# Mutating an antibody Fv against a serine/threonine protein phosphatase

The target was a serine/threonine protein phosphatase from the PVC group: MQEAKNTARSLVRLGYDGRVYKTFRGHLARERFEHEVRVLKYLEKQGCSFVPRVLEADPESLHLVTSNCGKRVDHLSEDKLRQIYAELEQYGVRHEDPYIRNVTYDARQGRFCLIDFEFATILDQPDLGPPPPEPDPADMGPRGW

The starting Fv, numbered sequentially along each chain, was: VH: QVQLQESGPGLVKPSETLSLTCTVSGFSLSRYIMHWVRQAPGKGLEWLGVITSRGDTFYNTPFTSRLTISVDTSKNQFSLKLSSVTAADTAVYYCARLTPALGSHWGQGTLVTVSS VL: EIVLTQSPDFQSVTPKEKVTITCRASQSVHNALHWYQQKPDQSPKLLIKHASTLLSGIPSRFSGSGSGTDFTLTINSLEAEDAATYYCQQSGNILYTFGQGTKLEIK

Structure prediction before any mutation:
């Protein structure tokens, strides 16, 4: 099990079985867990193939198991980044955290993928889920994205 | 109920700018990707471009130098400007919300004729 | 640019027969291929999204299949009201394209 993210808000581990293990904790953890599961299941129903699939979800432990969408990318042009996030909106979801840190590359599919949907908006149900996070200054760079 | 309505002049002179407005109701433009599509008489559908919910624009390659799509969320309107028109730009112009997860919603279309 | 080529361009069909329309993409669009119906003097109407998902209110005689580059729209028992032009449309990238259309007429 490889640790991919360990913050006050979540623990994310990569299994050798090709699965992602995410535990939600801290502020609004239950709401963030419930919403990420809701958004990912909505996207699966809409046929979106470039996001994690929910494999297991335990509401008691706030533990989510998903498919693996590959490794985070180091660099991406602003135009490509905008394009990837705009493509998600075709499936009725806006990500709300549109930064490169949420972009992966899945070599099996040969395409870029998006992760981390706890603050995403389902466009025809915009009142669901926790409020979007404040912009992170480290992600705002000279490009402003 | 989602509704889209194109408006603008039906006749435009060659070399001038074609300008159309789409007024929407039943949803907020600030949340949805919006498209312009046209259809020359007797011809197929031609995608022109899109404006995203964040205001980013993407245009079909032949139109990148002539096309501007913009939005006014306070009026729930978005617009198309196509400069330097010729007779080849004569078409029915549609505004549309083409988010497949939400179904497709099209205006009724408006014929624009480019003629002196 | 992702080019979509439909076949046939035109077909005259007897009611109750099975109709098959194909759409070939110049590069993979995965499942991001959609089918529209357009009747004379009307706006296009989405029938099938994401290759095979039938929209609510669309008759079950319509079906879609395929993935990647080769896609098919099938009308299993043609009704007179199905006389229209059919377009495939891809959203495999943000620059959408339409196929050239297939016109169906009733004999």
């Amino acid at each position: 099990m490889q640790e991919a993210k360990n913050t006050a808000r979540s623990l994310v581990r990569l299994g050798y079985d090709g699965r992602v293990y995410k535990t939600f904790r801290g502020h609004l953890a239950r709401e963030r867990f419930e919403h990420e599961v809701r958004v990912l299941k909505y996207l699966e129903k809409q046929g979106c193939s470039f996001v994690p699939r929910v494999l297991e979800a335990d509401p008691e432990s706030l533990h989510l198991v998903t498919s693996n969408c590959g490794k985070r990318v180091d660099h991406l042009s602003e135009d490509k980044l905008r394009q990837i996030y705009a493509e998600l909106e075709q499936y009725g979801v806006r990500h709300e955290d549109p930064y490169i840190r949420n972009v992966t590359y899945d070599a099996r599919q040969g395409r870029f993928c998006l992760i981390d949907f706890e603050f995403a908006t389902i466009l025809d149900q915009p009142d669901l889920g926790p409020p979007p996070p404040e912009p992170d200054p480290a992600d705002m760079g000279p490009r402003g994205w | 109920q989602v509704q889209l309505q194109e408006s603008g002049p039906g006749l435009v002179k060659p070399s001038e700018t074609l300008s159309l407005t789409c007024t929407v109701s039943g949803f907020s433009l600030s949340r949805y990707i919006m498209h312009w599509v046209r259809q020359a008489p007797g011809k197929g559908l031609e995608w022109l471009g899109v404006i995203t919910s964040r205001g980013d624009t993407f245009y079909n390659t032949p139109f990148t130098s002539r096309l501007t799509i913009s939005v006014d969320t306070s009026k729930n309107q978005f617009s198309l400007k196509l400069s330097s028109v010729t007779a080849a730009d004569t078409a029915v112009y549609y505004c549309a919300r083409l988010t497949p997860a939400l179904g497709s919603h099209w205006g009724q279309g408006t014929l624009v004729t480019v003629s002196s | 640019e992702i080019v979509l080529t439909q076949s046939p361009d035109f077909q005259s069909v007897t009611p109750k027969e099975k109709v098959t329309i194909t759409c070939r993409a110049s590069q993979s669009v995965h499942n991001a291929l959609h089918w529209y119906q357009q009747k004379p003097d009307q706006s296009p109407k989405l029938l099938i999204k994401h290759a095979s998902t039938l929209l609510s209110g669309i008759p079950s005689r319509f079906s879609g299949s395929g993935s990647g580059t080769d896609f098919t729209l099938t009308i299993n028992s043609l009704e007179a009201e199905d006389a229209a032009t059919y377009y495939c449309q891809q959203s495999g990238n943000i620059l959408y394209t339409f196929g050239q259309g297939t016109k169906l007429e009733i004999k």

All structures and changes in binding were predicted by computer, and none was measured experimentally.

Mutant 1. Heavy I33Y put tyrosine in place of a CDR-H1 isoleucine that rested against target E89. The mutant was predicted to bind far more weakly than the starting design. No reliable binding arrangement emerged, so its contacts were unknown, but the ring may have been too bulky for this spot.

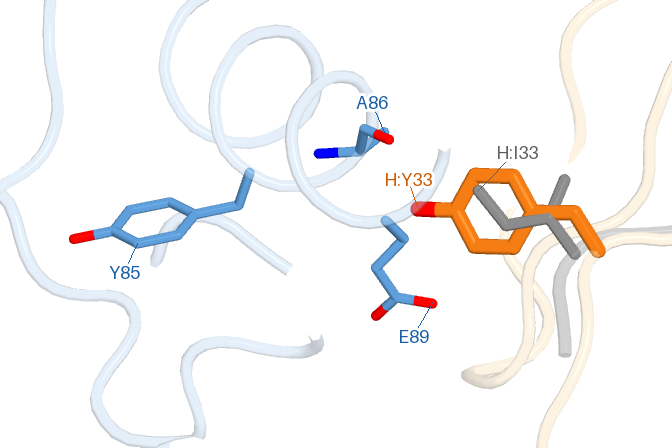
Heavy I33Y beside target Y85, A86 and E89, with the old side chain gray, the new one orange and target residues blue. Dashes in these pictures mark polar contacts in a single prediction; the description keeps to bonds found in a majority of the models.

Mutant 2. Heavy L102V shortened a CDR-H3 residue lying against target D124, while light N93P replaced a CDR-L3 residue that grazed target Q83, E87 and Q90. Predicted affinity was essentially unchanged, and neither mutation was kept. Valine still reached D124 and proline still brushed E87 and Q90, which probably explained the tolerance.

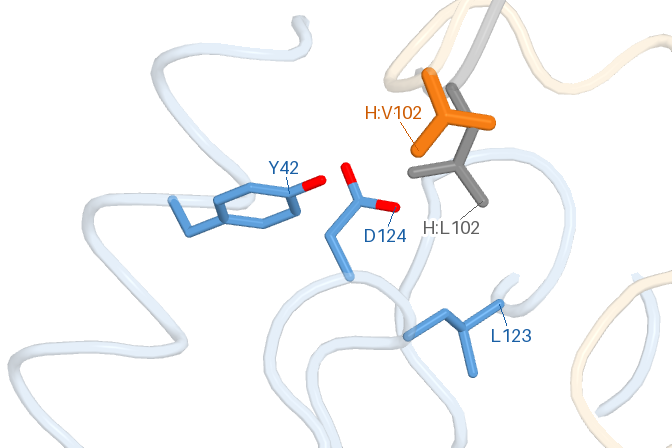
Heavy L102V beside target Y42, L123 and D124.

Mutant 3. Heavy I33R altered the contact with target E89, and heavy D56W removed a CDR-H2 aspartate that formed a salt bridge with target R82. Predicted affinity decreased sharply from that of the running best. The complex could not be modelled with confidence. Crowding at heavy 33 or loss of the salt bridge could have been responsible.

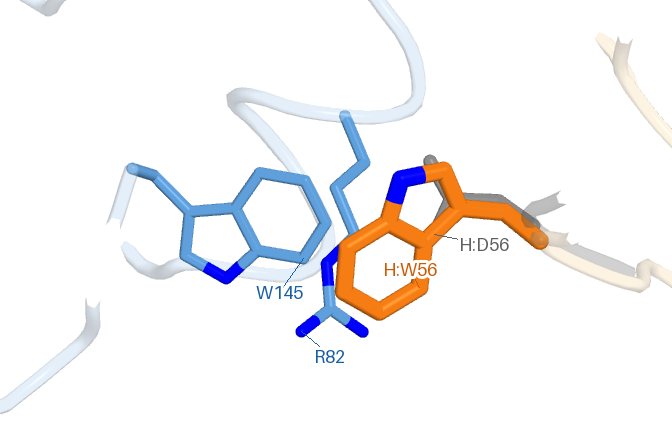
Heavy D56W, overlaid on the earlier design's pose, beside target R82 and W145.

Mutant 4. Light H50Y replaced a CDR-L2 histidine that hydrogen-bonded to the backbone of target Q46 and leaned on target Y91. This mutant was expected to bind about as well as the running best and was set aside. Tyrosine touched both residues and bonded to the backbone of target Q90 instead, while light S91 lost a hydrogen bond to Q90, apparently an even trade.

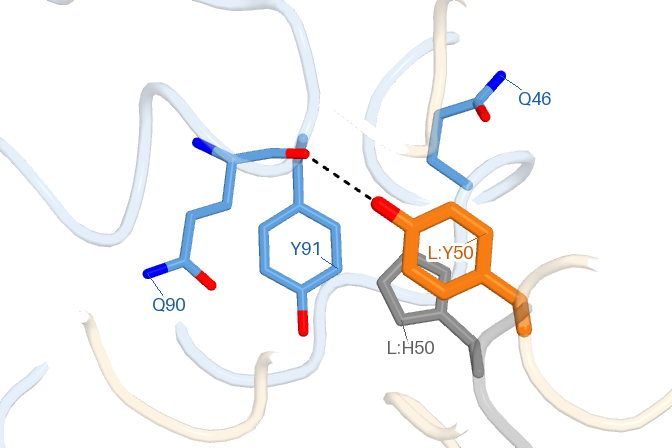
Light H50Y beside target Q46, Q90 and Y91.

Mutant 5. Heavy F58Y added a hydroxyl to a CDR-H2 ring that lay against target R82 and Q83. Predicted affinity hardly moved, so phenylalanine stayed. Tyrosine kept only the Q83 contact, and its hydroxyl seemed to find no useful partner.

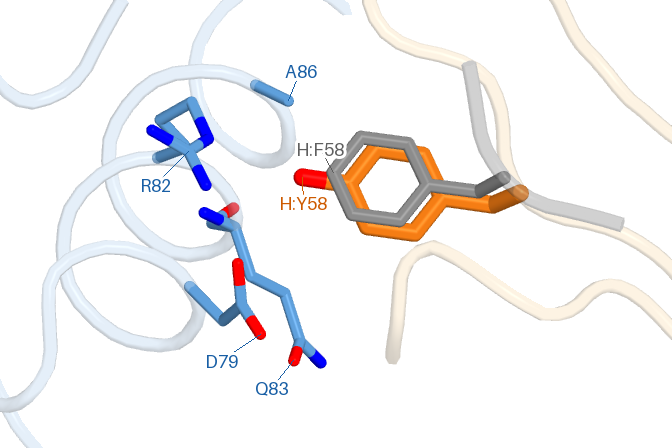
Heavy F58Y beside target D79, R82, Q83 and A86.

Mutant 6. Heavy F58W enlarged the same ring, and heavy R54N removed an arginine that paired with target E89 but also pressed against the positively charged target R94. Predicted binding stayed level, and the running best stood. Asparagine touched target W145, while tryptophan covered target R82, Q83 and A86. Added packing and reduced repulsion may have offset the lost salt bridge.

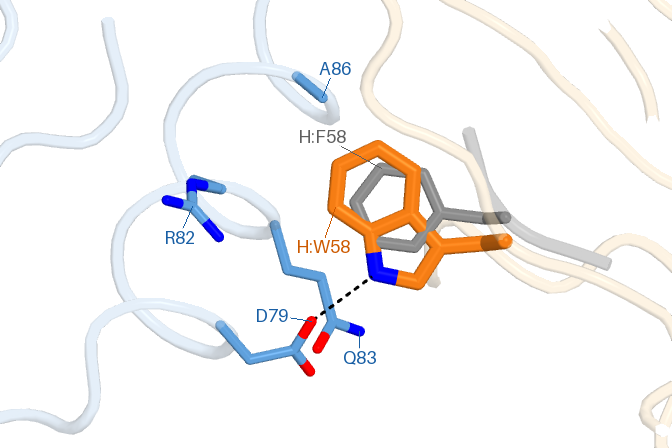
Heavy F58W beside target D79, R82, Q83 and A86.

Mutant 7. Light H50W placed tryptophan where histidine had met target Q46 and Y91. The result was expected to be neither a stronger nor a weaker binder, and histidine remained. Tryptophan preserved the bond to the Q46 backbone and lay against both residues, suggesting that this site accepted several aromatic rings without rewarding size.

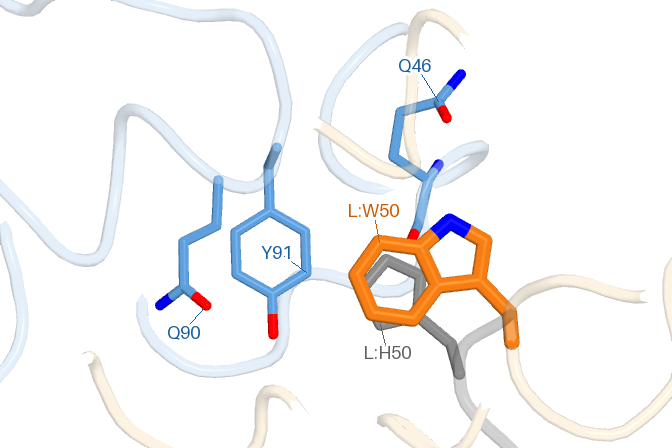
Light H50W beside target Q46, Q90 and Y91.

Mutant 8. Heavy T52W enlarged a CDR-H2 residue that only skimmed target A86, and light N31T replaced a CDR-L1 asparagine hydrogen-bonded to the backbone of target G47. The mutant was predicted to bind more weakly than the running best. Tryptophan settled against A86, but neighbouring heavy S53 lost its hydrogen bond to target E89. Light T31 gave up the G47 bond and merely grazed target Y91. Either mutation could have done the damage.

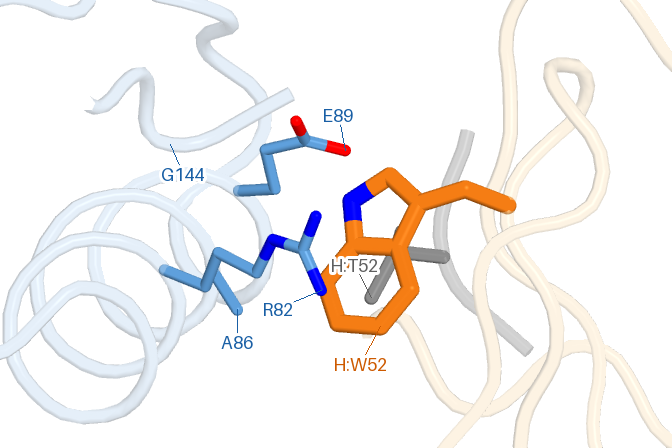
Heavy T52W beside target R82, A86, E89 and G144.

Mutant 9. Light N31F replaced the asparagine bonded to target G47, and light N93D added a charge to a residue in faint contact with target Q83, E87 and Q90. Predicted affinity decreased, leaving the starting design as the running best. Phenylalanine found no lasting contact, while aspartate hydrogen-bonded to Q83 but sat near the negative E87. Repulsion and the lost backbone bond were both plausible causes.

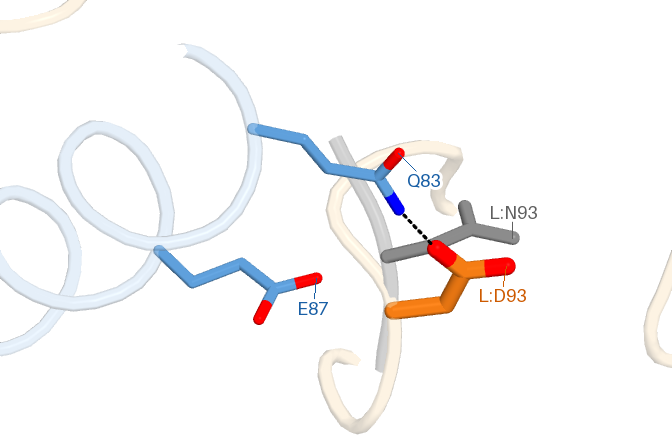
Light N93D beside target Q83 and E87.

Mutant 10. Heavy S53T added a methyl group to the CDR-H2 serine that hydrogen-bonded to target E89. This mutant was predicted to bind more tightly and became the running best. Threonine bonded to E89 through both backbone and side chain, added a hydrogen bond to target R94, and nestled against both. Its branch likely supplied packing while holding the hydroxyl in place. Elsewhere, light I94 and Y96 gained interactions with target Q90, although light N31 and S91 each lost a hydrogen bond.

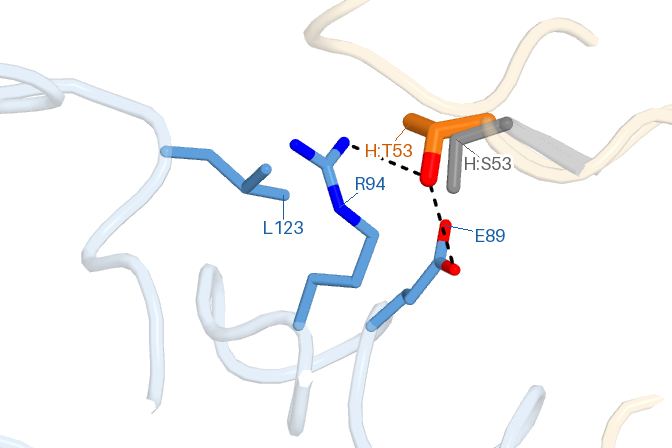
Heavy S53T beside target E89, R94 and L123.

Mutant 11. Heavy T52V and T53I removed the hydroxyls from adjacent threonines, the first now resting on target A86 and the second bonded to target E89 and R94. The pair was expected to make a weaker binder, and both threonines stayed. Valine only brushed A86 and E89. Isoleucine kept the backbone bond to E89 and touched target L123, but lost the side-chain hydrogen bonds. That loss was a likely cause, though the mutations were not tested separately.

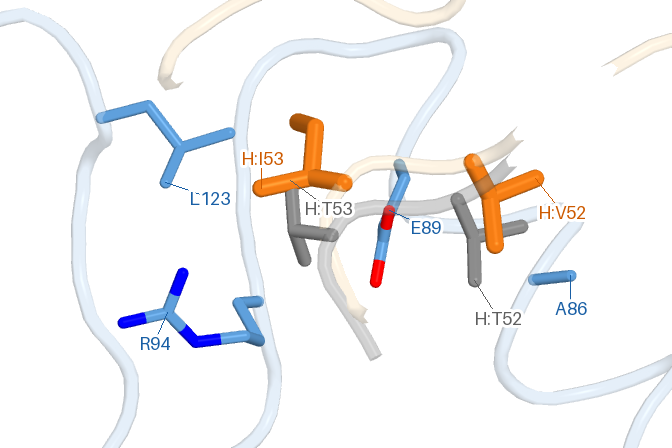
Heavy T52V and T53I beside target A86, E89, R94 and L123.

Mutant 12. Heavy I33L reshaped a residue that now touched target E89 and Q90, and heavy T99S trimmed a CDR-H3 residue lying against Q90. Predicted affinity increased, and both mutations joined heavy S53T in the running best. Leucine kept only the E89 contact, and serine scarcely reached Q90. These sparser contacts did not explain the gain, and neither mutation could be credited alone.

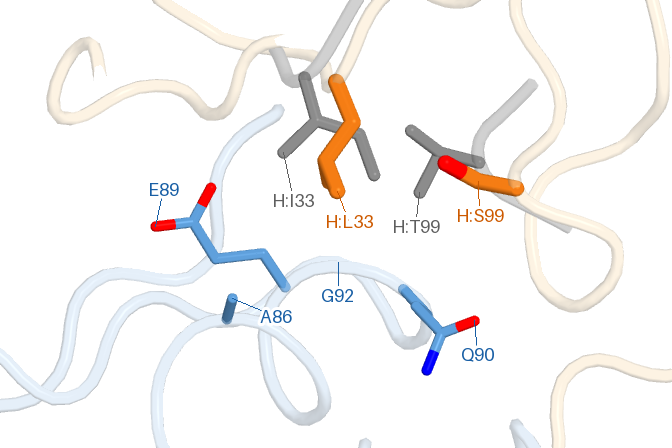
Heavy I33L and T99S beside target A86, E89, Q90 and G92.

Mutant 13. Heavy T52K introduced a long, positive side chain where threonine lightly touched target A86 and E89. The mutant was predicted to bind more weakly and was dropped. Lysine formed a salt bridge with E89, but heavy T53 lost its backbone bond and packing there. The new charge pair seemed to have displaced more valuable interactions.

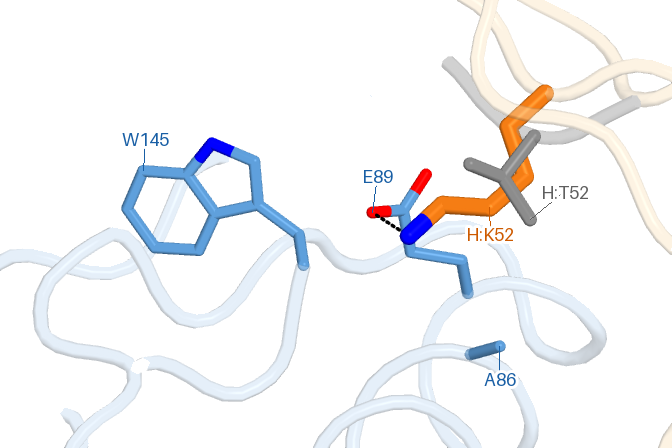
Heavy T52K beside target A86, E89 and W145.

Mutant 14. Heavy F58H substituted a smaller, more polar ring for one that now spanned target R82, Q83 and A86. Predicted affinity was about the same, and the running best was retained. Histidine missed A86 but still covered R82 and Q83, consistent with this helix surface accepting various aromatic rings.

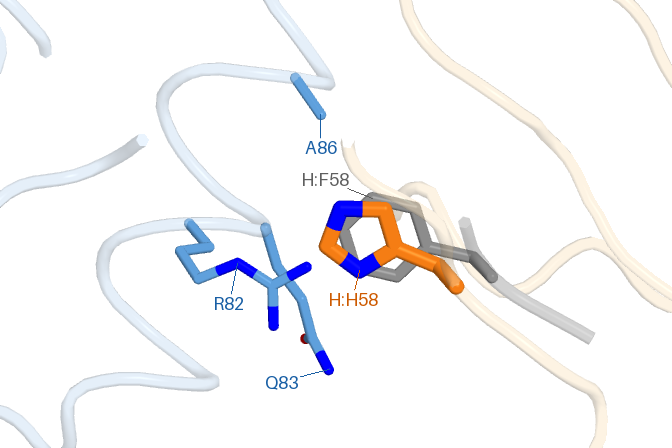
Heavy F58H beside target R82, Q83 and A86.

The best design overall carried heavy I33L, S53T and T99S, and was predicted to bind far more tightly than the start, with a confidently modelled interface: VH: QVQLQESGPGLVKPSETLSLTCTVSGFSLSRYLMHWVRQAPGKGLEWLGVITTRGDTFYNTPFTSRLTISVDTSKNQFSLKLSSVTAADTAVYYCARLSPALGSHWGQGTLVTVSS VL: EIVLTQSPDFQSVTPKEKVTITCRASQSVHNALHWYQQKPDQSPKLLIKHASTLLSGIPSRFSGSGSGTDFTLTINSLEAEDAATYYCQQSGNILYTFGQGTKLEIK

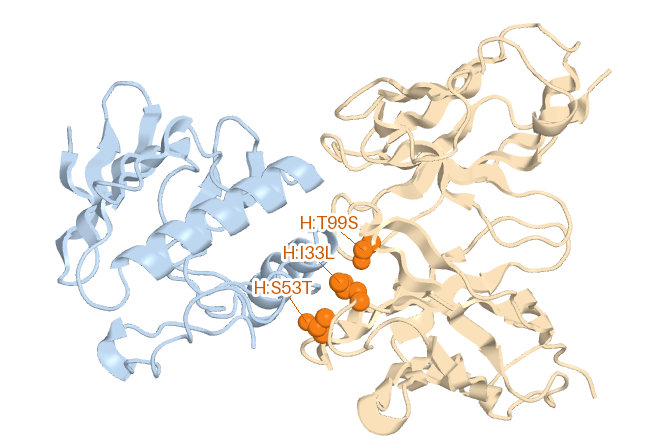
The final complex, with the target pale blue, the binder pale orange and the side chains that differ from the start as orange spheres.

The predictions favored a binder centred on target E89 and Q90. Heavy T53 engaged E89 and R94, while light S91, I94 and Y96, which were never varied, held Q90. Around them, heavy F58 covered target R82, Q83 and A86, and heavy A101 and L102 met target Y91.

The favored side chains were modest in size: threonine at heavy 53 for both hydrogen bonding and packing, threonine at heavy 52, and aliphatic leucine at heavy 33 together with serine at heavy 99. Every aromatic ring tried at heavy 58 and light 50 served about equally. The predictions argued against tyrosine at heavy 33 and lysine at heavy 52. Less certainly, because these came in pairs, they also discouraged arginine at heavy 33, hydrophobic replacements at heavy 52, 53 and 56, replacing light N31, and a negative charge beside target E87.